# Edits to a minibinder against a Paraburkholderia PRC-barrel protein

Target, a PRC-barrel domain-containing protein or one domain of it: MRPLNHGNGSRIDESRGKTVGAIDRQMPAVMPTSTFAGVSVISVDGNDVGRVLEIMVDMRDGRIVYVVLAEGEFLGTCLTLRAIPWSALTLDIANECFRLDMSAQQIRDAPAFDGDNWPSMADAAWGQRMHKYYNRPPY

Starting binder, 92 residues: SERLENEQKKGEIVVYQLLRHGAPADEIVRAMREMAEESVSPVEFLRYILERVRGYIDYLKRKGGGNEDLIRLLEEIYRRLEEALAEAERQQ

Modelled complex:
């Protein structure tokens, strides 16, 4: 259904116990990954630096390892992609976005690829470079 | 509005994502119809998506070089979303 996971202010019974409804509306512990498609990523300096295109899972253990961030014109000519380690992102439920504790400039300077030339994300050396850039332990 | 712009950008990404996954026209059209139904303005949502799809078709035609199957797919999607737009316009 919808990503914030249903109508705000239109919820039934929330009128009787805002505290109960509001508190119980915390993010579900389990969510479909389709919820994240197109969700903005916001830099520490408040800029929209792109939107989620893909959630990459390591099939050996079922863990999410990267979010592929898309910046630019999605249908057409200039699309820049970046693989961001999942551990570098924080989900902001209230604002329906991901936050990344890096400036927009740092994100623009990050390793990038285009839609026609995806890296081998299982390659250990590549993964180490990505995690190093985002200052996260290797996956 | 800001909400509509967010919906439009999400729709564009979903089309791109589904194309990358090799989704058939039926799946892409269905996804766009569903998103339009949930949009604050189905008409403006569909107009935006149609504009973006047309732009991509035009780009691929100018680029040339072996994109005929993709162009054919996009043209089918475009046509069917025009039908969806017409339906949405009748319900305004």
């Amino acid at each position: 259904m919808r990503p914030l996971n249903h109508g705000n202010g239109s919820r039934i019974d929330e009128s009787r116990g805002k505290t109960v409804g509001a508190i119980d509306r915390q993010m579900p512990a389990v969510m479909p990954t389709s919820t994240f498609a197109g969700v903005s990523v916001i830099s520490v300096d408040g800029n929209d630096v792109g939107r989620v295109l893909e959630i990459m899972v390591d099939m050996r253990d079922g863990r999410i390892v990267y979010v592929v961030l898309a910046e630019g014109e999605f249908l057409g000519t200039c699309l820049t992609l970046r693989a961001i380690p999942w551990s570098a992102l924080t989900l902001d439920i209230a604002n329906e976005c991901f936050r990344l504790d890096m400036s927009a400039q740092q994100i623009r300077d990050a390793p990038a690829f285009d839609g026609d030339n995806w890296p081998s994300m299982a390659d250990a050396a590549w993964g180490q470079r990505m995690h190093k850039y985002y200052n996260r332990p290797p996956y | 509005s800001e909400r509509l712009e967010n919906e439009q950008k999400k729709g564009e990404i979903v089309v791109y994502q589904l194309l990358r996954h090799g989704a058939p026209a039926d799946e892409i059209v269905r996804a766009m119809r569903e998103m339009a139904e949930e949009s604050v303005s189905p008409v403006e949502f569909l107009r935006y998506i149609l504009e973006r799809v047309r732009g991509y078709i035009d780009y691929l035609k100018r680029k040339g070089g072996g994109n005929e199957d993709l162009i054919r797919l996009l043209e089918e999607i475009y046509r069917r979303l025009e039908e969806a737009l017409a339906e949405a316009e009748r319900q305004q």

The binder's first helix lay across the target's Gly38, strand residues Arg51, Leu53 and Glu54, and loop residues Phe74, Leu75 and Leu79. Its third helix met the same target loop from Glu73 to Thr77. All structures and outcomes here are model predictions, not experimental results. Edits always refer to the binder, and each mutant was built on and compared with the current lead, the best design up to then.

## The loop edge and the Arg51 flank

Y59Q replaced a third-helix tyrosine that rested on target Thr77. It was predicted to weaken binding. The glutamine hydrogen-bonded to target Glu73 and Thr77 and touched Gly76, but these neutral polar contacts apparently did not repay the loss of the ring.

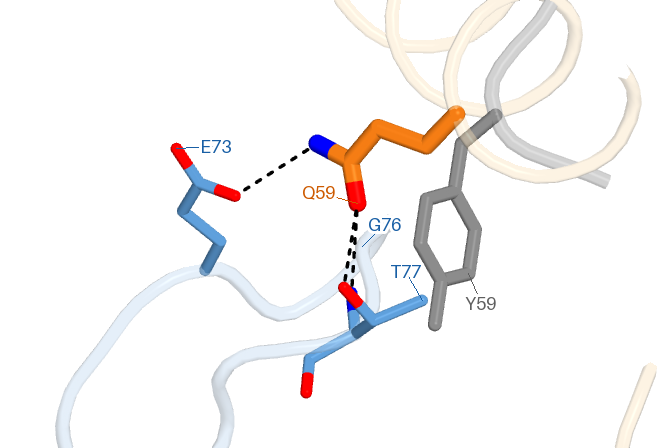
Y59Q with target Glu73, Gly76 and Thr77; close-ups show old side chains in gray, new ones in orange and target residues in blue. These views use one predicted model apiece and draw its polar contacts as dashes; some don't hold up in repeat predictions, and the text doesn't count them.

K9V, H21K and E38I changed a lysine lying against target Arg51, a histidine hydrogen-bonded to target Glu54, and a second-helix glutamate with no lasting contact. This mutant came out behind in the prediction. Val9 touched target Gly38 and Arg51, but Lys21 held no partner and binder Lys10 left Gly38. Either loss may have mattered.

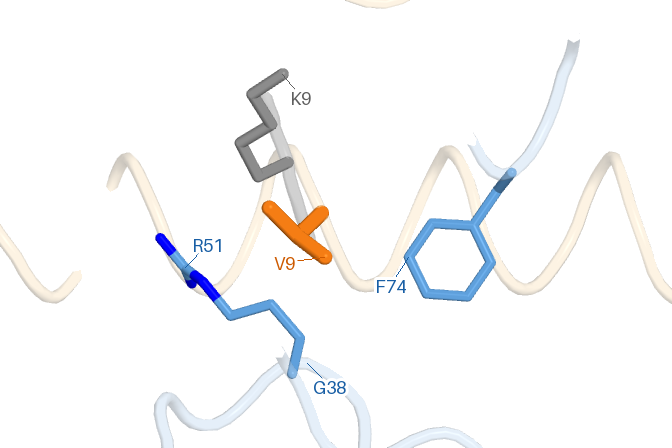
K9V with target Gly38, Arg51 and Phe74.

R3Q, N6F and V53A altered an unengaged arginine, an asparagine hydrogen-bonded to target Arg51, and a valine grazing target Leu75. They were expected to reduce affinity sharply. Phe6 only brushed the target, and binder Ile13 lost contact with Arg51. The missing hydrogen bond was a plausible cause, though the smaller Ala53 could also have loosened the binder's fold.

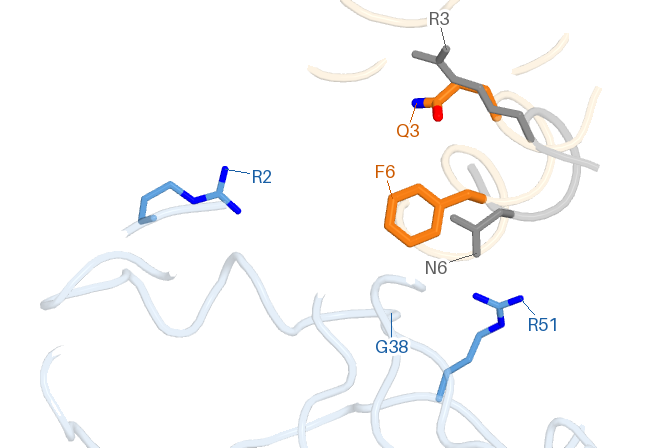
N6F and R3Q with target Arg2, Gly38 and Arg51.

N6D alone changed the same asparagine, the hydrogen-bond partner of target Arg51. It was predicted to strengthen binding, and the mutant became the current lead. Aspartate formed a salt bridge with Arg51, probably helping by adding a complementary charge with almost no change in size.

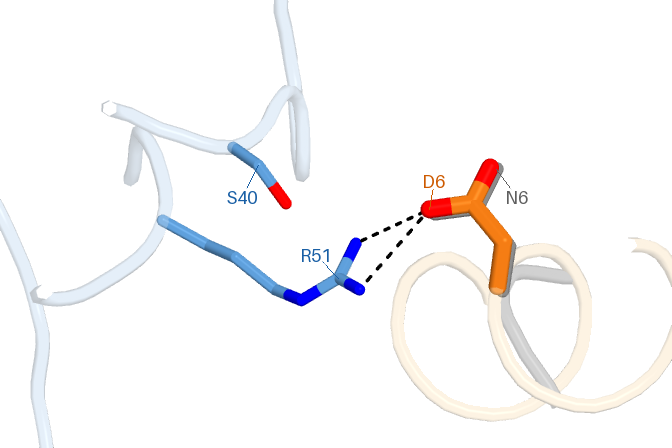
N6D with target Ser40 and Arg51.

## The strand and the Phe74 loop

I13V shortened a side chain nestled among target Gly38, Arg51, Leu53 and Phe74, while Q17R replaced a glutamine that lay on Leu53 and hydrogen-bonded to its backbone. The pair was predicted to stabilize the complex and was carried forward. Val13 gave up Leu53, and binder Lys9 reached Phe74. Arg17 kept the glutamine's contacts and added a salt bridge to target Glu54, a likely contribution, although neither edit was tested alone.

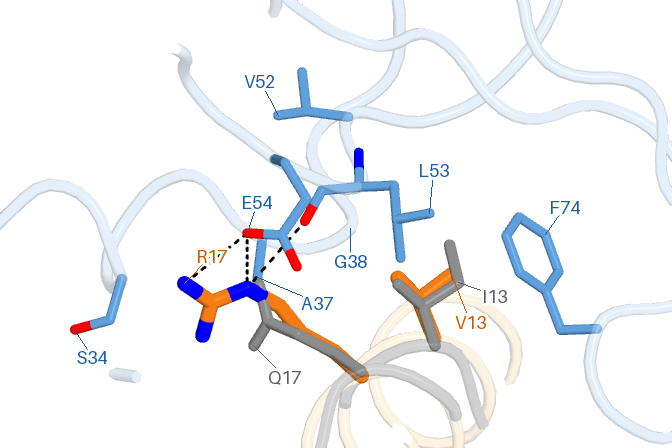
I13V and Q17R with target Gly38, Leu53, Glu54, Phe74 and nearby residues.

Y59K returned to the binder tyrosine on target Thr77. It was predicted to be neutral and was not adopted. The lysine formed a salt bridge with target Glu73, which may have offset the lost packing where glutamine's hydrogen bonds had not.

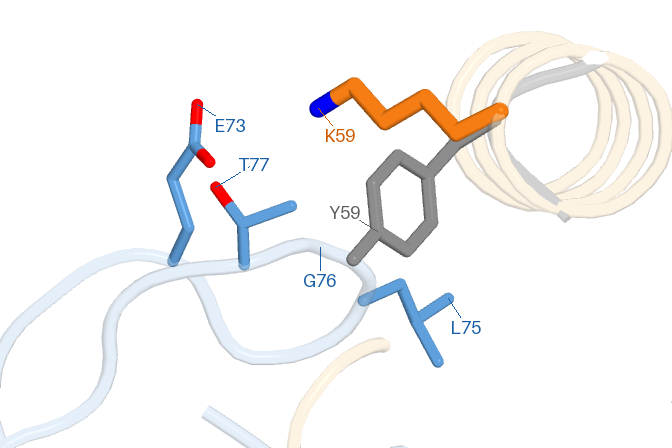
Y59K with target Glu73, Leu75, Gly76 and Thr77, the old binder laid onto the new pose.

R52Y replaced a third-helix arginine that, in the current lead, hydrogen-bonded to the backbone of target Leu75. Predicted affinity stayed about level, so the arginine remained. Tyrosine kept that bond and leaned on target Phe74 and Leu75, but the binder shifted. Its Lys9, Glu12 and Val13 left Phe74 as other loop contacts formed, suggesting an even trade.

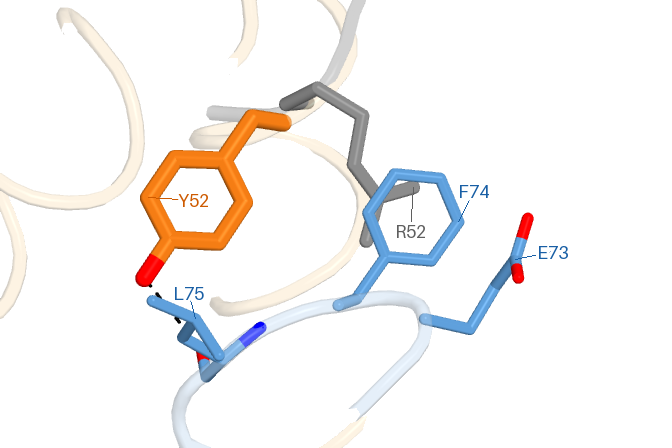
R52Y with target Glu73, Phe74 and Leu75.

Y16L, V53I and Y59K changed a tyrosine set against target Leu53, Phe74, Leu75 and Leu79, the valine grazing Leu75, and the tyrosine on Thr77. The mutant was expected to enhance affinity and became the current lead. Leu16 kept the same hydrophobic partners, Ile53 stayed peripheral, and Lys59 paired with target Glu73. Binder Val13 regained target Leu53, and Val14 reached Ala37. Since Y59K alone had been neutral, the gain probably involved the other edits, perhaps with the smaller leucine letting the helix settle.

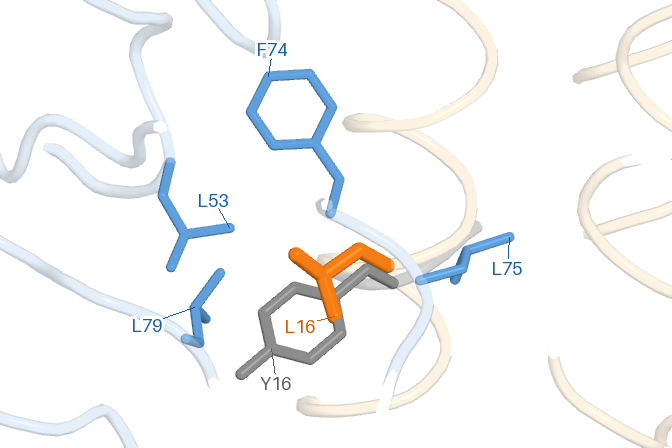
Y16L with target Leu53, Phe74, Leu75 and Leu79.

## Along the first helix

K9Y and I53T replaced the lysine against target Arg51 and the isoleucine at the fringe of target Leu75. They left predicted binding essentially unchanged and were not kept. Both new residues made the same contacts as before, though binder Val14 left target Ala37. These positions seemed to tolerate quite different chemistry.

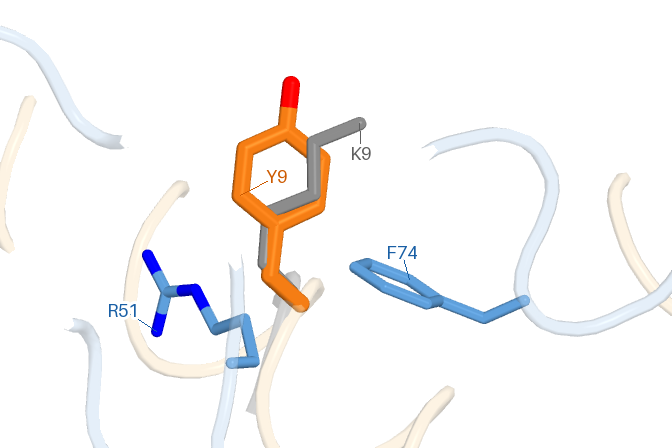
K9Y with target Arg51 and Phe74.

V13Y, L16F and R20H changed the valine and leucine against target Leu53 and Phe74, plus an arginine hydrogen-bonded to the backbone of target Gly115. They were predicted to be strongly deleterious. Tyr13 hydrogen-bonded to the backbone of target Val52 and Leu53, but Phe16 lost Leu75, His20 found no partner, and binder Arg17 no longer packed against Leu53. The rings may have crowded the interface, or the missing arginine may have dominated.

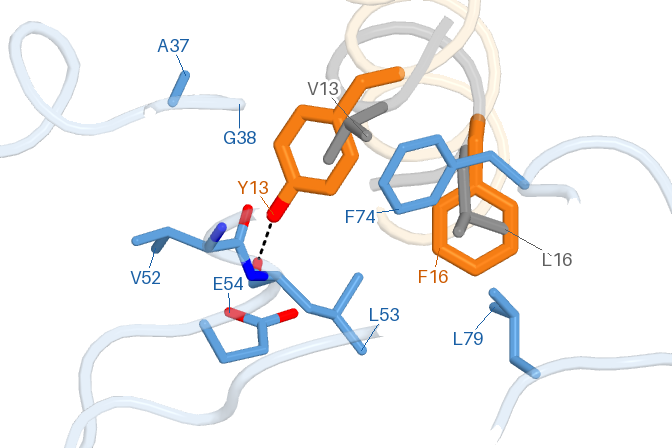
V13Y and L16F with target Gly38, Val52, Leu53, Phe74, Leu79 and nearby residues.

R17D and R20N replaced the arginine gripping target Leu53 and Glu54 and the one reaching the Gly115 backbone. This mutant came out far behind in the prediction, and the binder could not be placed reliably. No new contacts could be read, but both replacements were much shorter, and Asp17 would be expected to repel Glu54.

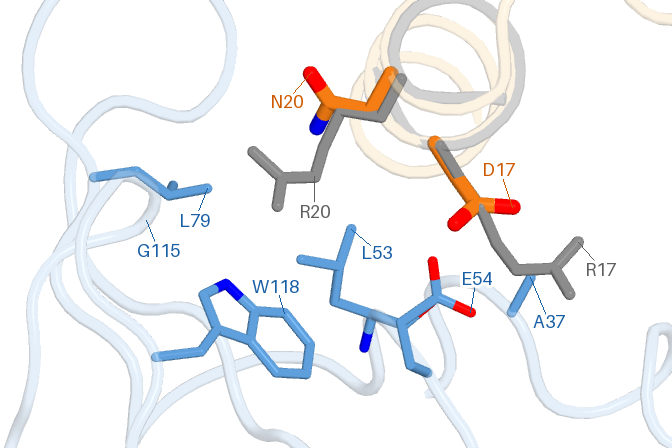
R20N and R17D, laid onto the earlier design's pose, with target Leu53, Glu54, Gly115, Trp118 and nearby residues.

V13M, L19F and I53Y enlarged the valine between target Gly38 and Phe74 and two residues that skimmed target Leu75. They were predicted to destabilize the complex substantially. Met13 extended to target Val52 and Ala70, Phe19 settled on Leu75, and Tyr53 remained marginal, while binder Arg17 lost its packing against Glu54. The mostly added contacts did not explain the result, though the extra bulk may have strained the interface or the fold.

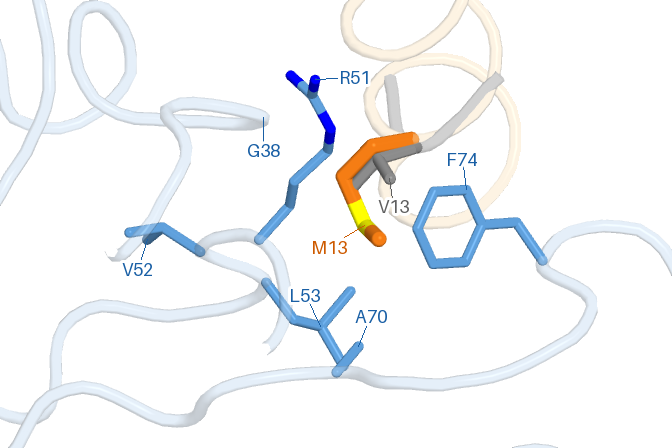
V13M with target Gly38, Arg51, Val52, Leu53, Ala70 and Phe74.

K9Q, V13I and E27H changed the lysine on target Arg51, the same central valine, and a second-helix glutamate without a target partner. They were expected to reduce affinity. Gln9 hydrogen-bonded to Arg51 and His27 stayed unengaged, but Ile13 missed target Leu53 and binder Val14 left Ala37. This fit a preference for valine at position 13 without isolating it.

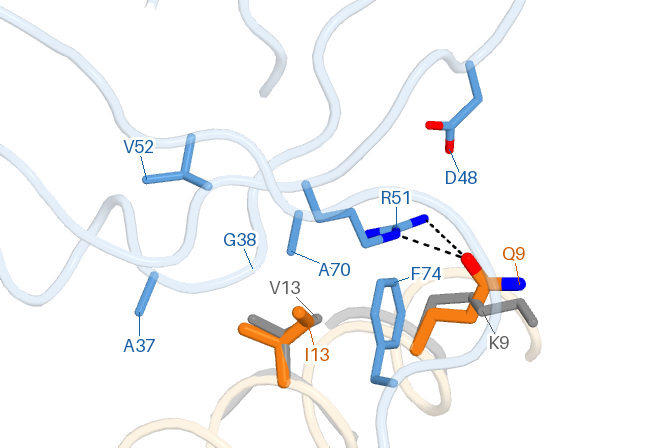
V13I and K9Q with target Gly38, Arg51, Phe74 and nearby residues.

## The margins of the hydrophobic patch

I53L exchanged the third-helix isoleucine that grazed target Leu75 for its isomer. It was predicted to be neutral, and the current lead stood. Leucine was equally peripheral, which probably left little to gain. Elsewhere, binder Arg3 paired with target Glu96 and Val14 left Ala37.

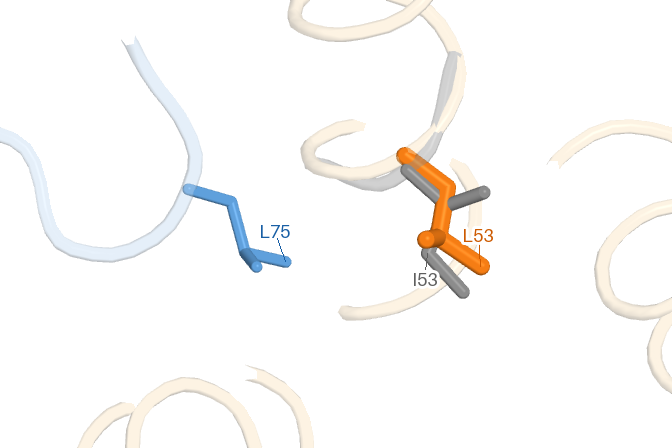
I53L with target Leu75.

L16Y and H21R replaced the leucine in the target's hydrophobic patch and the histidine hydrogen-bonded to target Glu54. They were predicted to weaken binding. Binder Arg21 and Arg20 both formed salt bridges with Glu54, but Tyr16 missed target Leu75, binder Glu12 lost its bond to the Leu75 backbone, and Val13 and Val14 lost some packing. The ring may have unseated the helix, though H21R could share responsibility.

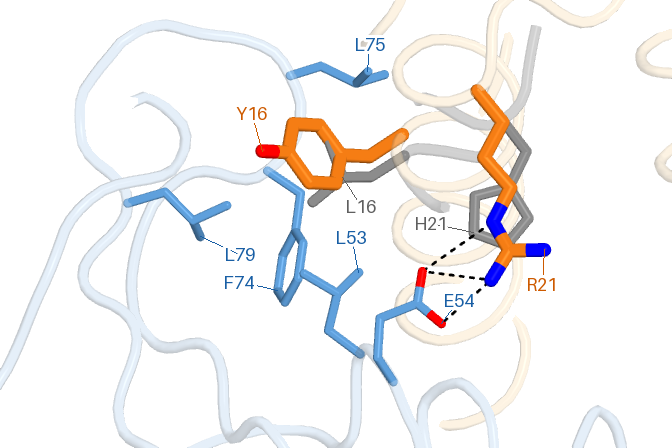
L16Y and H21R with target Leu53, Glu54, Phe74, Leu75 and Leu79.

R20S, R52W and K63N replaced the arginine at the target's Gly115 backbone, an arginine now paired with target Glu73, and a lysine brushing target Thr77. The mutant fell far behind in the prediction and yielded no dependable binding pose. Removing polar anchors from both helices may have been responsible, as may tryptophan's bulk, although tyrosine had been tolerated at that position.

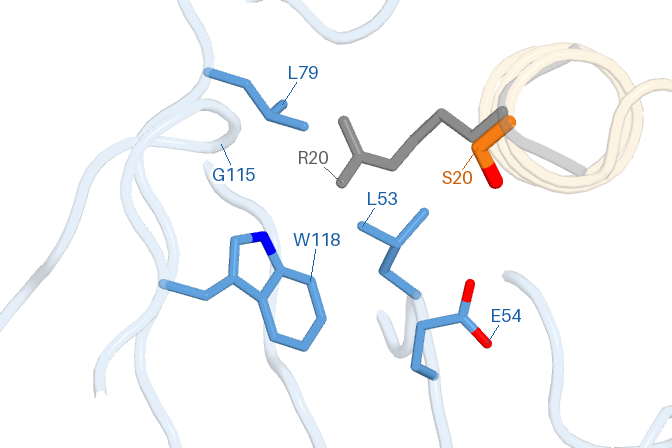
R20S, laid onto the earlier design's pose, with target Leu53, Glu54, Leu79, Gly115 and Trp118.

D6L, L19I and E27V changed the aspartate paired with target Arg51, a leucine skimming target Leu75, and the unengaged glutamate. They were predicted to weaken binding greatly. Leu6 hardly reached Arg51, and neither Ile19 nor Val27 held a contact. Binder Glu12 lost the Leu75 backbone and Leu16 lost target Leu79. Given the earlier N6D result, the broken salt bridge probably contributed.

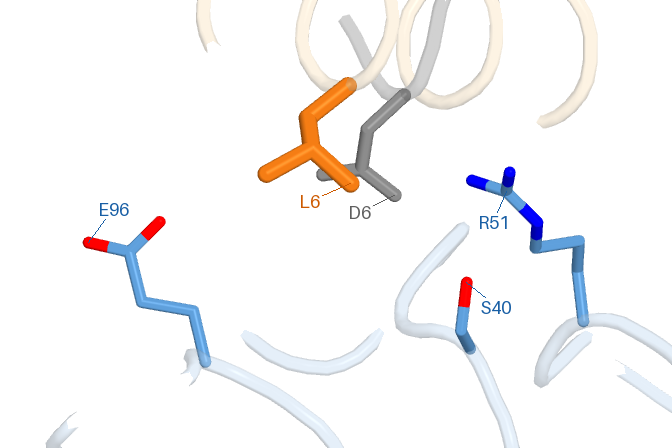
D6L with target Ser40, Arg51 and Glu96.

## The complex as a whole

The best design carried N6D, I13V, Y16L, Q17R, V53I and Y59K. It came out far ahead of the start in the prediction, with a confidently modelled interface.

Final binder: SERLEDEQKKGEVVVLRLLRHGAPADEIVRAMREMAEESVSPVEFLRYILERIRGYIDKLKRKGGGNEDLIRLLEEIYRRLEEALAEAERQQ

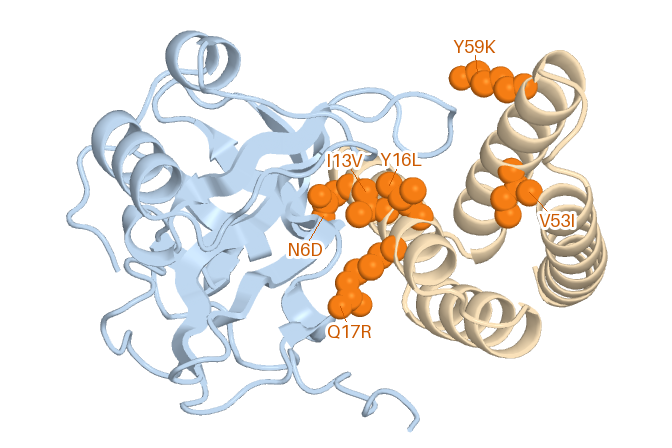
The final complex, with the target pale blue, the binder pale orange and side chains that differ from the start as orange spheres.

The predictions favored compact aliphatic side chains at the centre: binder Val13 and Leu16 against target Leu53 and Phe74, with Val15 and Tyr56 covering Leu75 and Glu12 bonding to its backbone. Around these they favored complementary polar groups. Binder Asp6 against target Arg51 was the only gain isolated by a single edit. Binder Arg17 and His21 engaged target Glu54, Arg20 reached the Gly115 backbone, and Arg52 and Lys59 paired with Glu73.

Binder positions 9, 52, 53 and 59 each accepted some substitution. The predictions argued against hydrophobic residues at position 6, larger side chains at 13 and 16, and shortening the arginines at 17 and 20, though all of these cautions came from combined edits. Additional contacts alone were a poor guide to predicted affinity.